Engineer: The target is a bacterial PIN domain-containing protein: MKILFDINIILDVLLNRKDFVNLSATLLGFVENKRLEGYLCATSLTTIDYLIAKSLNRSQARIEIKKLLTLFQIAEVNHKVLRLSVESEFKDFEDAVQYYSAECLKLNGLVTRNLKDYKTATLPVYSPDELWHIIQTGKYDQGMH

The starting minibinder is: MPPFFFFRIAARRAAEKYGKKEAEEFLEKQLKLNPDYSPEEVEEARKYFDEYIKEFEEEKKKR

Folding the sequences together gives this model.
């Protein structure tokens, strides 16, 4: 199962956003344990580097970016992704770029806390809780297939 | 054994931002939410967490 992670799922963990960190960390653990194939939009990495450097320091930001590159596949942002994004009905350009980077790769879906921002999506969009249940249920069924 | 990278980062940030009690609560919730943690991984995570908190509190005293 190939899932693009909204940048905020990553930031929940790296910045410890108290109300969200536990479920988001569990989903990142599923990527780390290869329960699902995690994807990040290429522009998300540059934003993560900036935000972690501002919050902590540049050295720590580079350690965390290196780890993300080890664990995640990267959804490229090319001219087509940007054209689709700017022409789309998405209200937030960064959300559009994340979405179309996933759609152009034909990923299985996207995980985000902000489902309302993805109402026009044709790929499946999961809340963190929905994705957690899908992966957990799939583990219990693997021995039966 | 998985390196527990995101678990360690989140626990570290919890201790730094909210204190030891909140970091312990994060650990307990993670052990419930992630079915991949074996008994051995649980013990390793607990040992790592205890060592981190000790080091963090010692560094705080040097300030």

How does it sit?

Analyst: Structures and binding effects alike are predictions from modelled interfaces, not measurements. The binder's first helix sets Phe6 among the target's Val13, Leu14, Leu28, Leu68, Leu71 and Phe72, while Arg13 pairs with target Glu64. Its second helix lies along target Val21 to Thr26, and the following loop reaches target Phe30 and Arg35.

Engineer: What about tryptophan in place of the binder's Phe5, alanine in place of Phe7 and tryptophan in place of Phe56?

Analyst: Phe5 lies against target Glu64 and Lys67, with a backbone hydrogen bond to Glu32; the others make no lasting contact. This candidate is predicted to stabilize the complex and becomes the current lead. Trp5 keeps those contacts and adds target Leu14. Its larger ring may cover more nonpolar surface, though no mutation is isolated.

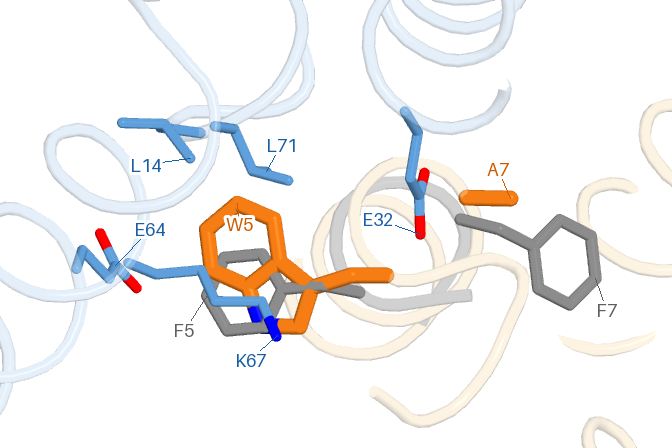
Trp5 and Ala7 with target Leu14, Glu32, Glu64 and Lys67 (old side chains gray, new orange, target blue). In every panel, a dashed line is a polar contact in that particular model; the text counts only contacts that most of the models share.

Engineer: Glycine in place of Ala10, with isoleucine in place of Leu33?

Analyst: Ala10 touches target Val13 and bonds through its backbone to Asn16; Leu33 grazes target Thr26. A stronger binder is expected, so both carry forward. Gly10 keeps the bond, Ile33 still grazes Thr26, and the binder's Phe6 gains a backbone bond to target Glu32. Losing a methyl may let the helix settle closer.

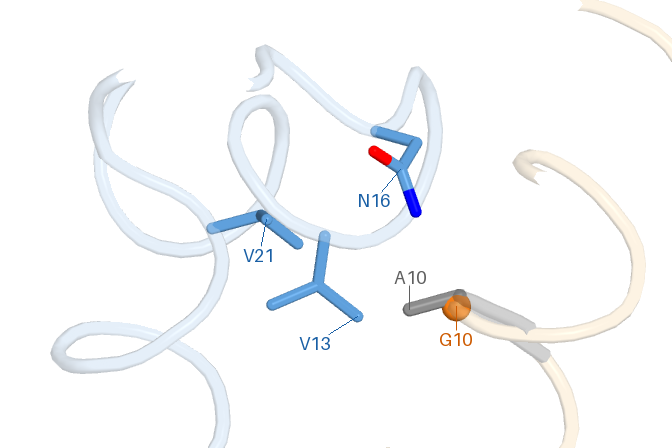
Gly10 with target Val13, Asn16 and Val21.

Engineer: Leucine in place of each of Phe6, Ile9 and Phe26, and arginine in place of Gln30?

Analyst: Phe6 fills the target's hydrophobic patch, Ile9 touches Leu14 and Glu64, Phe26 covers Val21, Asn22 and Ala25, and Gln30 hydrogen-bonds to Asn22 and Thr26. The set is predicted to destabilize the complex severely. No reliable pose emerges, perhaps because both helices lose anchors together.

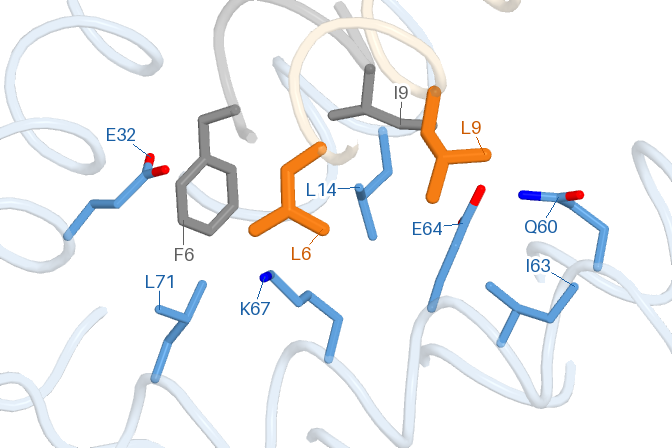
Leu6 and Leu9, overlaid on the earlier pose, with target Leu14, Glu64, Lys67 and Leu71.

Engineer: Histidine in place of Phe4?

Analyst: This loop residue has a backbone bond to target Glu32. Predicted binding is about unchanged, and the current lead stays. His4 only brushes Glu32, so that bond seems dispensable here.

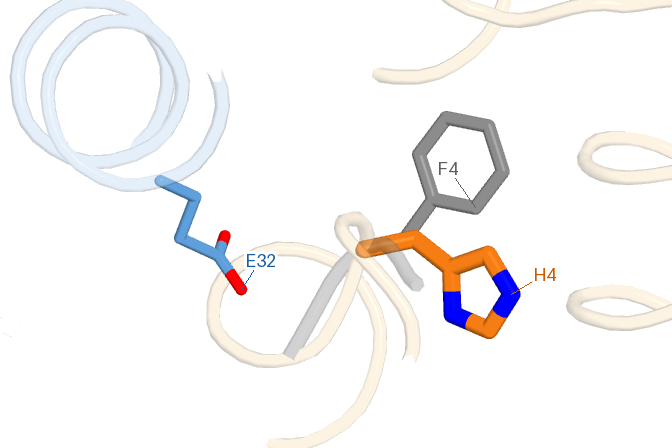
His4 with target Glu32.

Engineer: Leucine in place of Phe4, valine in place of Ala14, alanine in place of Pro35 and leucine in place of Tyr37?

Analyst: Beyond Phe4's bond, Ala14 skims target Asn16, Tyr37 skims Gly29 and Asn33, and Pro35 has no stable partner. A much weaker binder is expected. Its placement is uncertain, and those light contacts do not explain the loss.

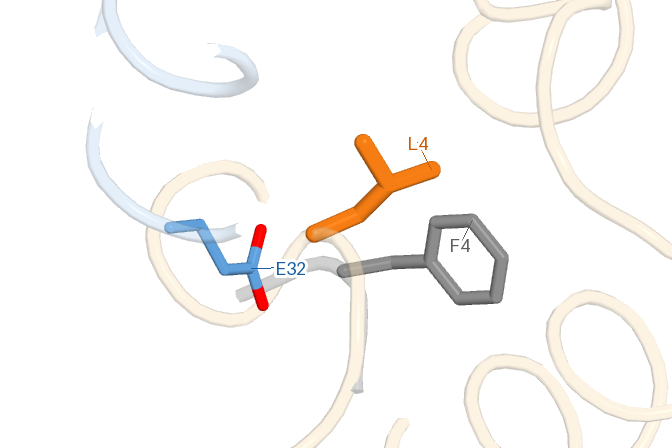
Leu4 with target Glu32.

Engineer: Arginine in place of Tyr18, with leucine in place of Glu24?

Analyst: Tyr18 bonds to the backbone of target Asn16 and rests on Lys18; Glu24 has no regular partner. Together they are predicted to destabilize the complex. Arg18 bonds to Asn16 but brings positive charge near Lys18, and the binder's Lys17 loses its Asn16 bond. Leu24 stays off the target. Either mutation could be responsible.

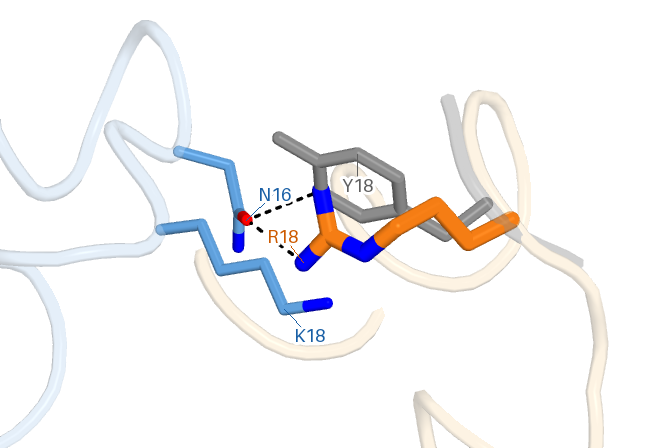
Arg18 with target Asn16 and Lys18.

Engineer: Valine in place of Ile9, isoleucine in place of Leu31 and alanine in place of Glu43?

Analyst: Only Ile9 holds the target, at Leu14 and Glu64. Expected binding stays about level, so none is kept. The shorter Val9 retains just Leu14, suggesting that is the more useful contact.

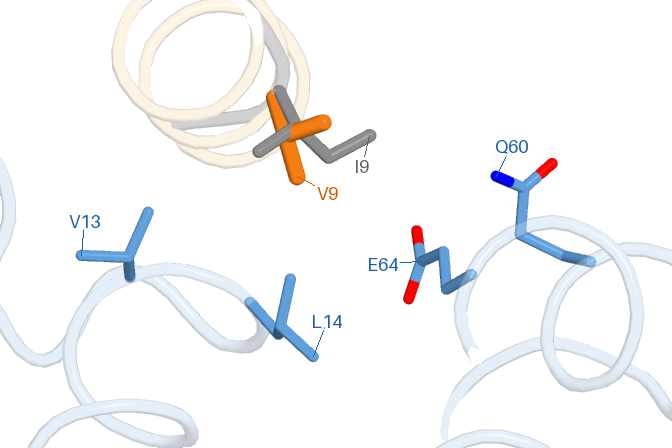
Val9 with target Leu14 and Glu64.

Engineer: Arginine in place of Phe4, and glutamine in place of Asp36?

Analyst: Phe4 bonds to target Glu32, and Asp36 forms a salt bridge with target Arg35. This candidate is expected to be a weaker binder. Arg4 merely leans on Glu32, while Gln36 meets target Phe30 and Asn33. These contacts may not repay the lost charge pair.

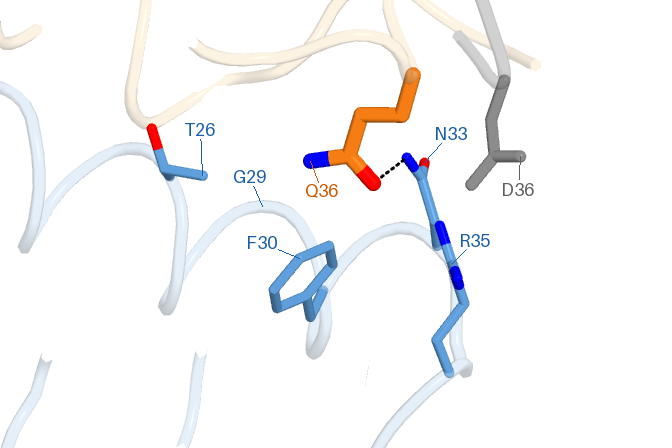
Gln36 with target Phe30, Asn33 and Arg35.

Engineer: Aspartate in place of Pro3, lysine in place of Arg8, asparagine in place of Lys29 and leucine in place of Ile33?

Analyst: Pro3 grazes target Glu32, Lys29 touches Asn22, Ile33 grazes Thr26, and Arg8 has no lasting partner. The combination is predicted to stabilize the complex and becomes the current lead. Asp3 pairs with target Lys67 despite nearby Glu32, and Asn29 keeps Asn22. The restored Leu33 nestles against target Thr26 and Trp132, with a backbone bond to the latter. Gains at both ends of the interface plausibly contribute.

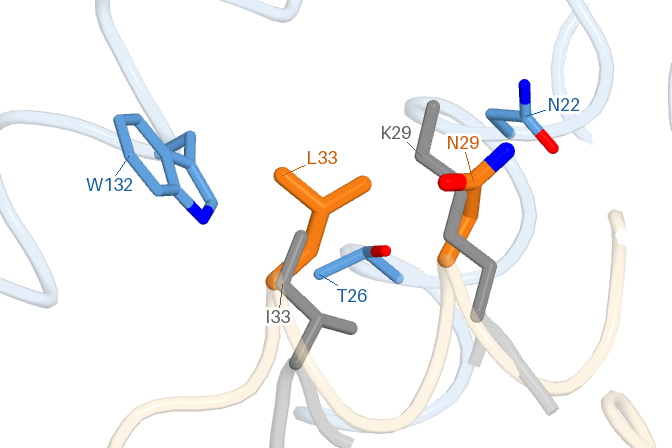
Leu33 and Asn29 with target Asn22, Thr26 and Trp132.

Engineer: Tyrosine in place of Asp3, and histidine in place of Leu33?

Analyst: Those hold target Lys67 and the Thr26–Trp132 surface, respectively. The prediction is a weaker binder. Tyr3 cannot form the salt bridge, and the more polar His33 only skims its neighbours; either loss could matter.

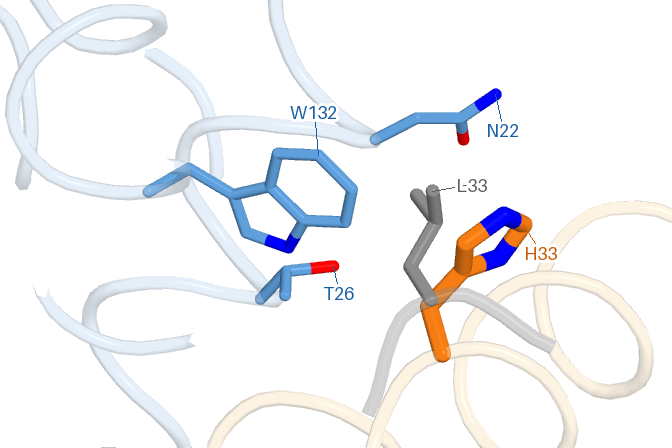
His33 with target Thr26 and Trp132.

Engineer: Arginine in place of Tyr18, by itself?

Analyst: In the current lead, Tyr18 only rests on target Lys18. The mutation is predicted to stabilize the complex and is kept. Arg18 adds a hydrogen bond to target Asn16, apparently outweighing repulsion from Lys18, and the binder's Phe6 and Gly10 regain contacts. The earlier setback may reflect Leu24 or the different surrounding sequence.

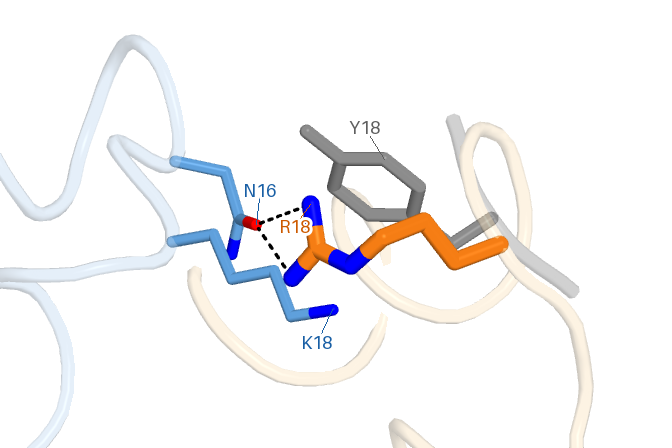
Arg18 beside target Asn16 and Lys18.

Engineer: Methionine in place of Phe4, tyrosine in place of Arg13, glycine in place of Ala14 and glutamine in place of Leu33?

Analyst: Arg13 pairs with target Glu64 and contacts Leu14 and Asn16. Phe4 bonds to Glu32, Ala14 skims Asn16, and Leu33 holds Thr26 and Trp132. Expected binding is far weaker. Met4 and Gly14 keep similar contacts, but Tyr13 trades the salt bridge for hydrogen bonds to target Gln60 and Glu64, and Gln33 leaves Trp132. Those losses may contribute, as may glycine loosening the helix.

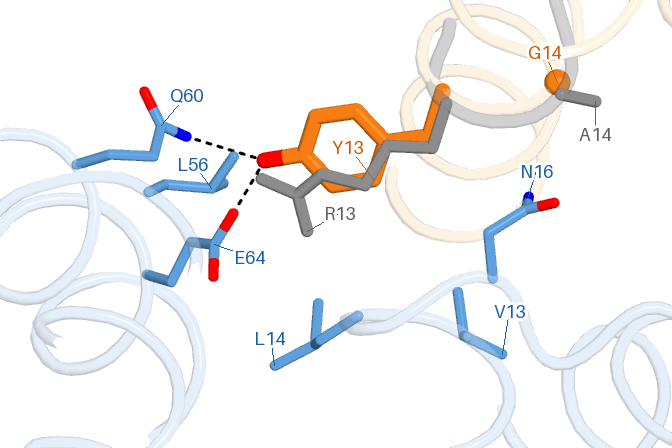
Tyr13 and Gly14 with target Leu14, Asn16, Gln60 and Glu64.

Engineer: Lysine in place of Arg18, tyrosine in place of Phe26, valine in place of Leu33 and arginine in place of Asn34?

Analyst: Their target partners are, in order, Asn16 and Lys18; Val21, Asn22 and Ala25; Thr26 and Trp132; and Phe30. This set is predicted to destabilize the complex greatly. Arg34 keeps Phe30, but the new lysine loses Asn16, Tyr26 loses Asn22 and Val33 loses Trp132. The damage is probably cumulative.

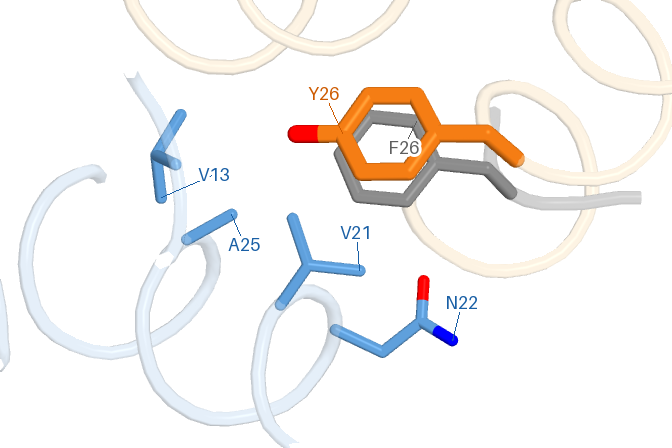
Tyr26 with target Val21, Asn22 and Ala25.

Engineer: Arginine in place of Glu59?

Analyst: Glu59, in the third helix, has no consistent target contact. A much weaker binder is expected. Arg59 also stays clear, so direct contacts offer no explanation; reversing the charge might disturb the binder's own fold.

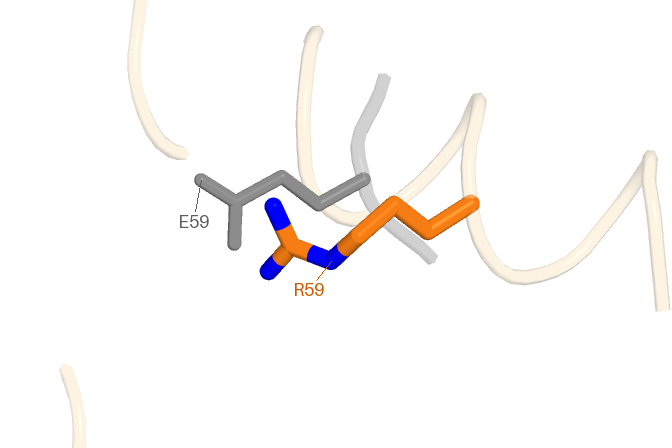
Arg59, with no target residue close enough to draw.

Engineer: Histidine in place of Phe4, with aspartate in place of Glu41?

Analyst: Phe4 bonds to target Glu32, while Glu41 is off the interface. The pair is predicted to destabilize the complex. His4 keeps the bond, but the binder's Phe6, Gly10 and Arg13 each lose a contact. Aspartate's lower helix preference might contribute.

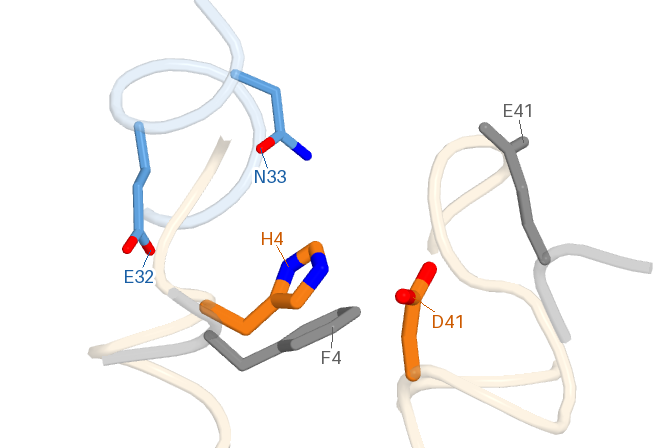
His4 and Asp41 with target Glu32 and Asn33.

Engineer: Serine in place of Pro2, histidine in place of Phe4 and valine in place of Ile9?

Analyst: They touch target Asn33, Glu32 and Leu14, respectively. This candidate is expected to be a far weaker binder. All three partners remain, though the binder's Phe6, Gly10 and Tyr37 lose contacts. His4 and Val9 were tolerated in an earlier design, so losing proline's rigidity, or the combination, may be the cause.

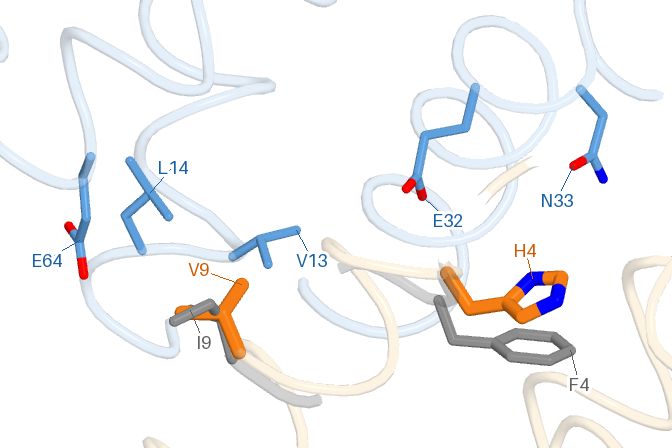
Val9 and His4 with target Leu14, Glu32 and Asn33.

Engineer: Glutamate in place of Asp36, and asparagine in place of Tyr37?

Analyst: Asp36 pairs with target Arg35, and Tyr37 hydrogen-bonds to target Asn33. A large destabilization is predicted. Glu36 bridges both Arg35 and Lys139, yet Asn37 lets go and the binder's Pro35 leaves target Phe30. An extra exposed salt bridge may not compensate for a poorly seated loop.

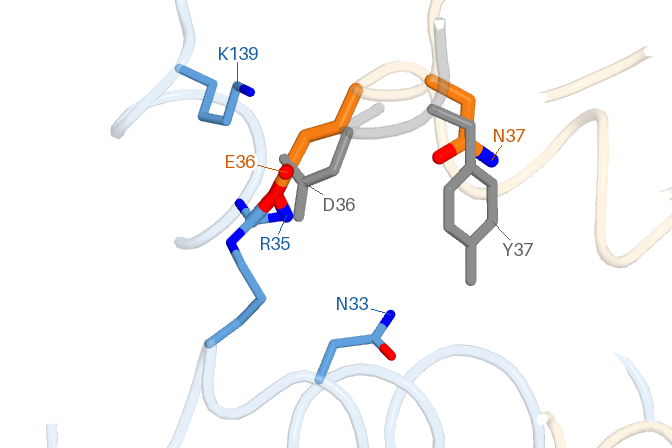
Glu36 and Asn37 with target Asn33, Arg35 and Lys139.

Engineer: Which design comes out best?

Analyst: The candidate that gained Arg18 alone, expected to be a far stronger binder than the start, with a confidently modelled interface: MPDFWFAKIGARRAAEKRGKKEAEEFLENQLKLNPDYSPEEVEEARKYFDEYIKEWEEEKKKR

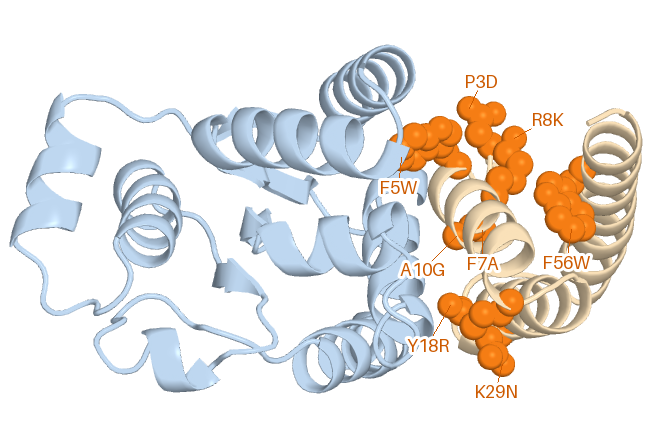
The final complex, with target pale blue, binder pale orange and side chains that differ from the start as orange spheres.

Engineer: What does this target want from a binder?

Analyst: The predictions favor aromatic anchors: Trp5 by target Leu14, Phe6 in the leucine-rich patch and Phe26 over Val21 and Ala25. They also favor a small residue at binder position 10 and leucine at 33 against target Trp132. Around these, Asp3, Arg13 and Asp36 pair with target Lys67, Glu64 and Arg35, while Arg18, Gln30 and Tyr37 supply hydrogen bonds. Only Arg18's benefit is isolated; the rest is inferred from contacts and grouped mutations.

The predictions disfavor shrinking several anchors together, polar residues at binder position 33, removing those salt bridges and remodelling the loops. Even away from the interface, they argue against reversing the charge of the binder's Glu59.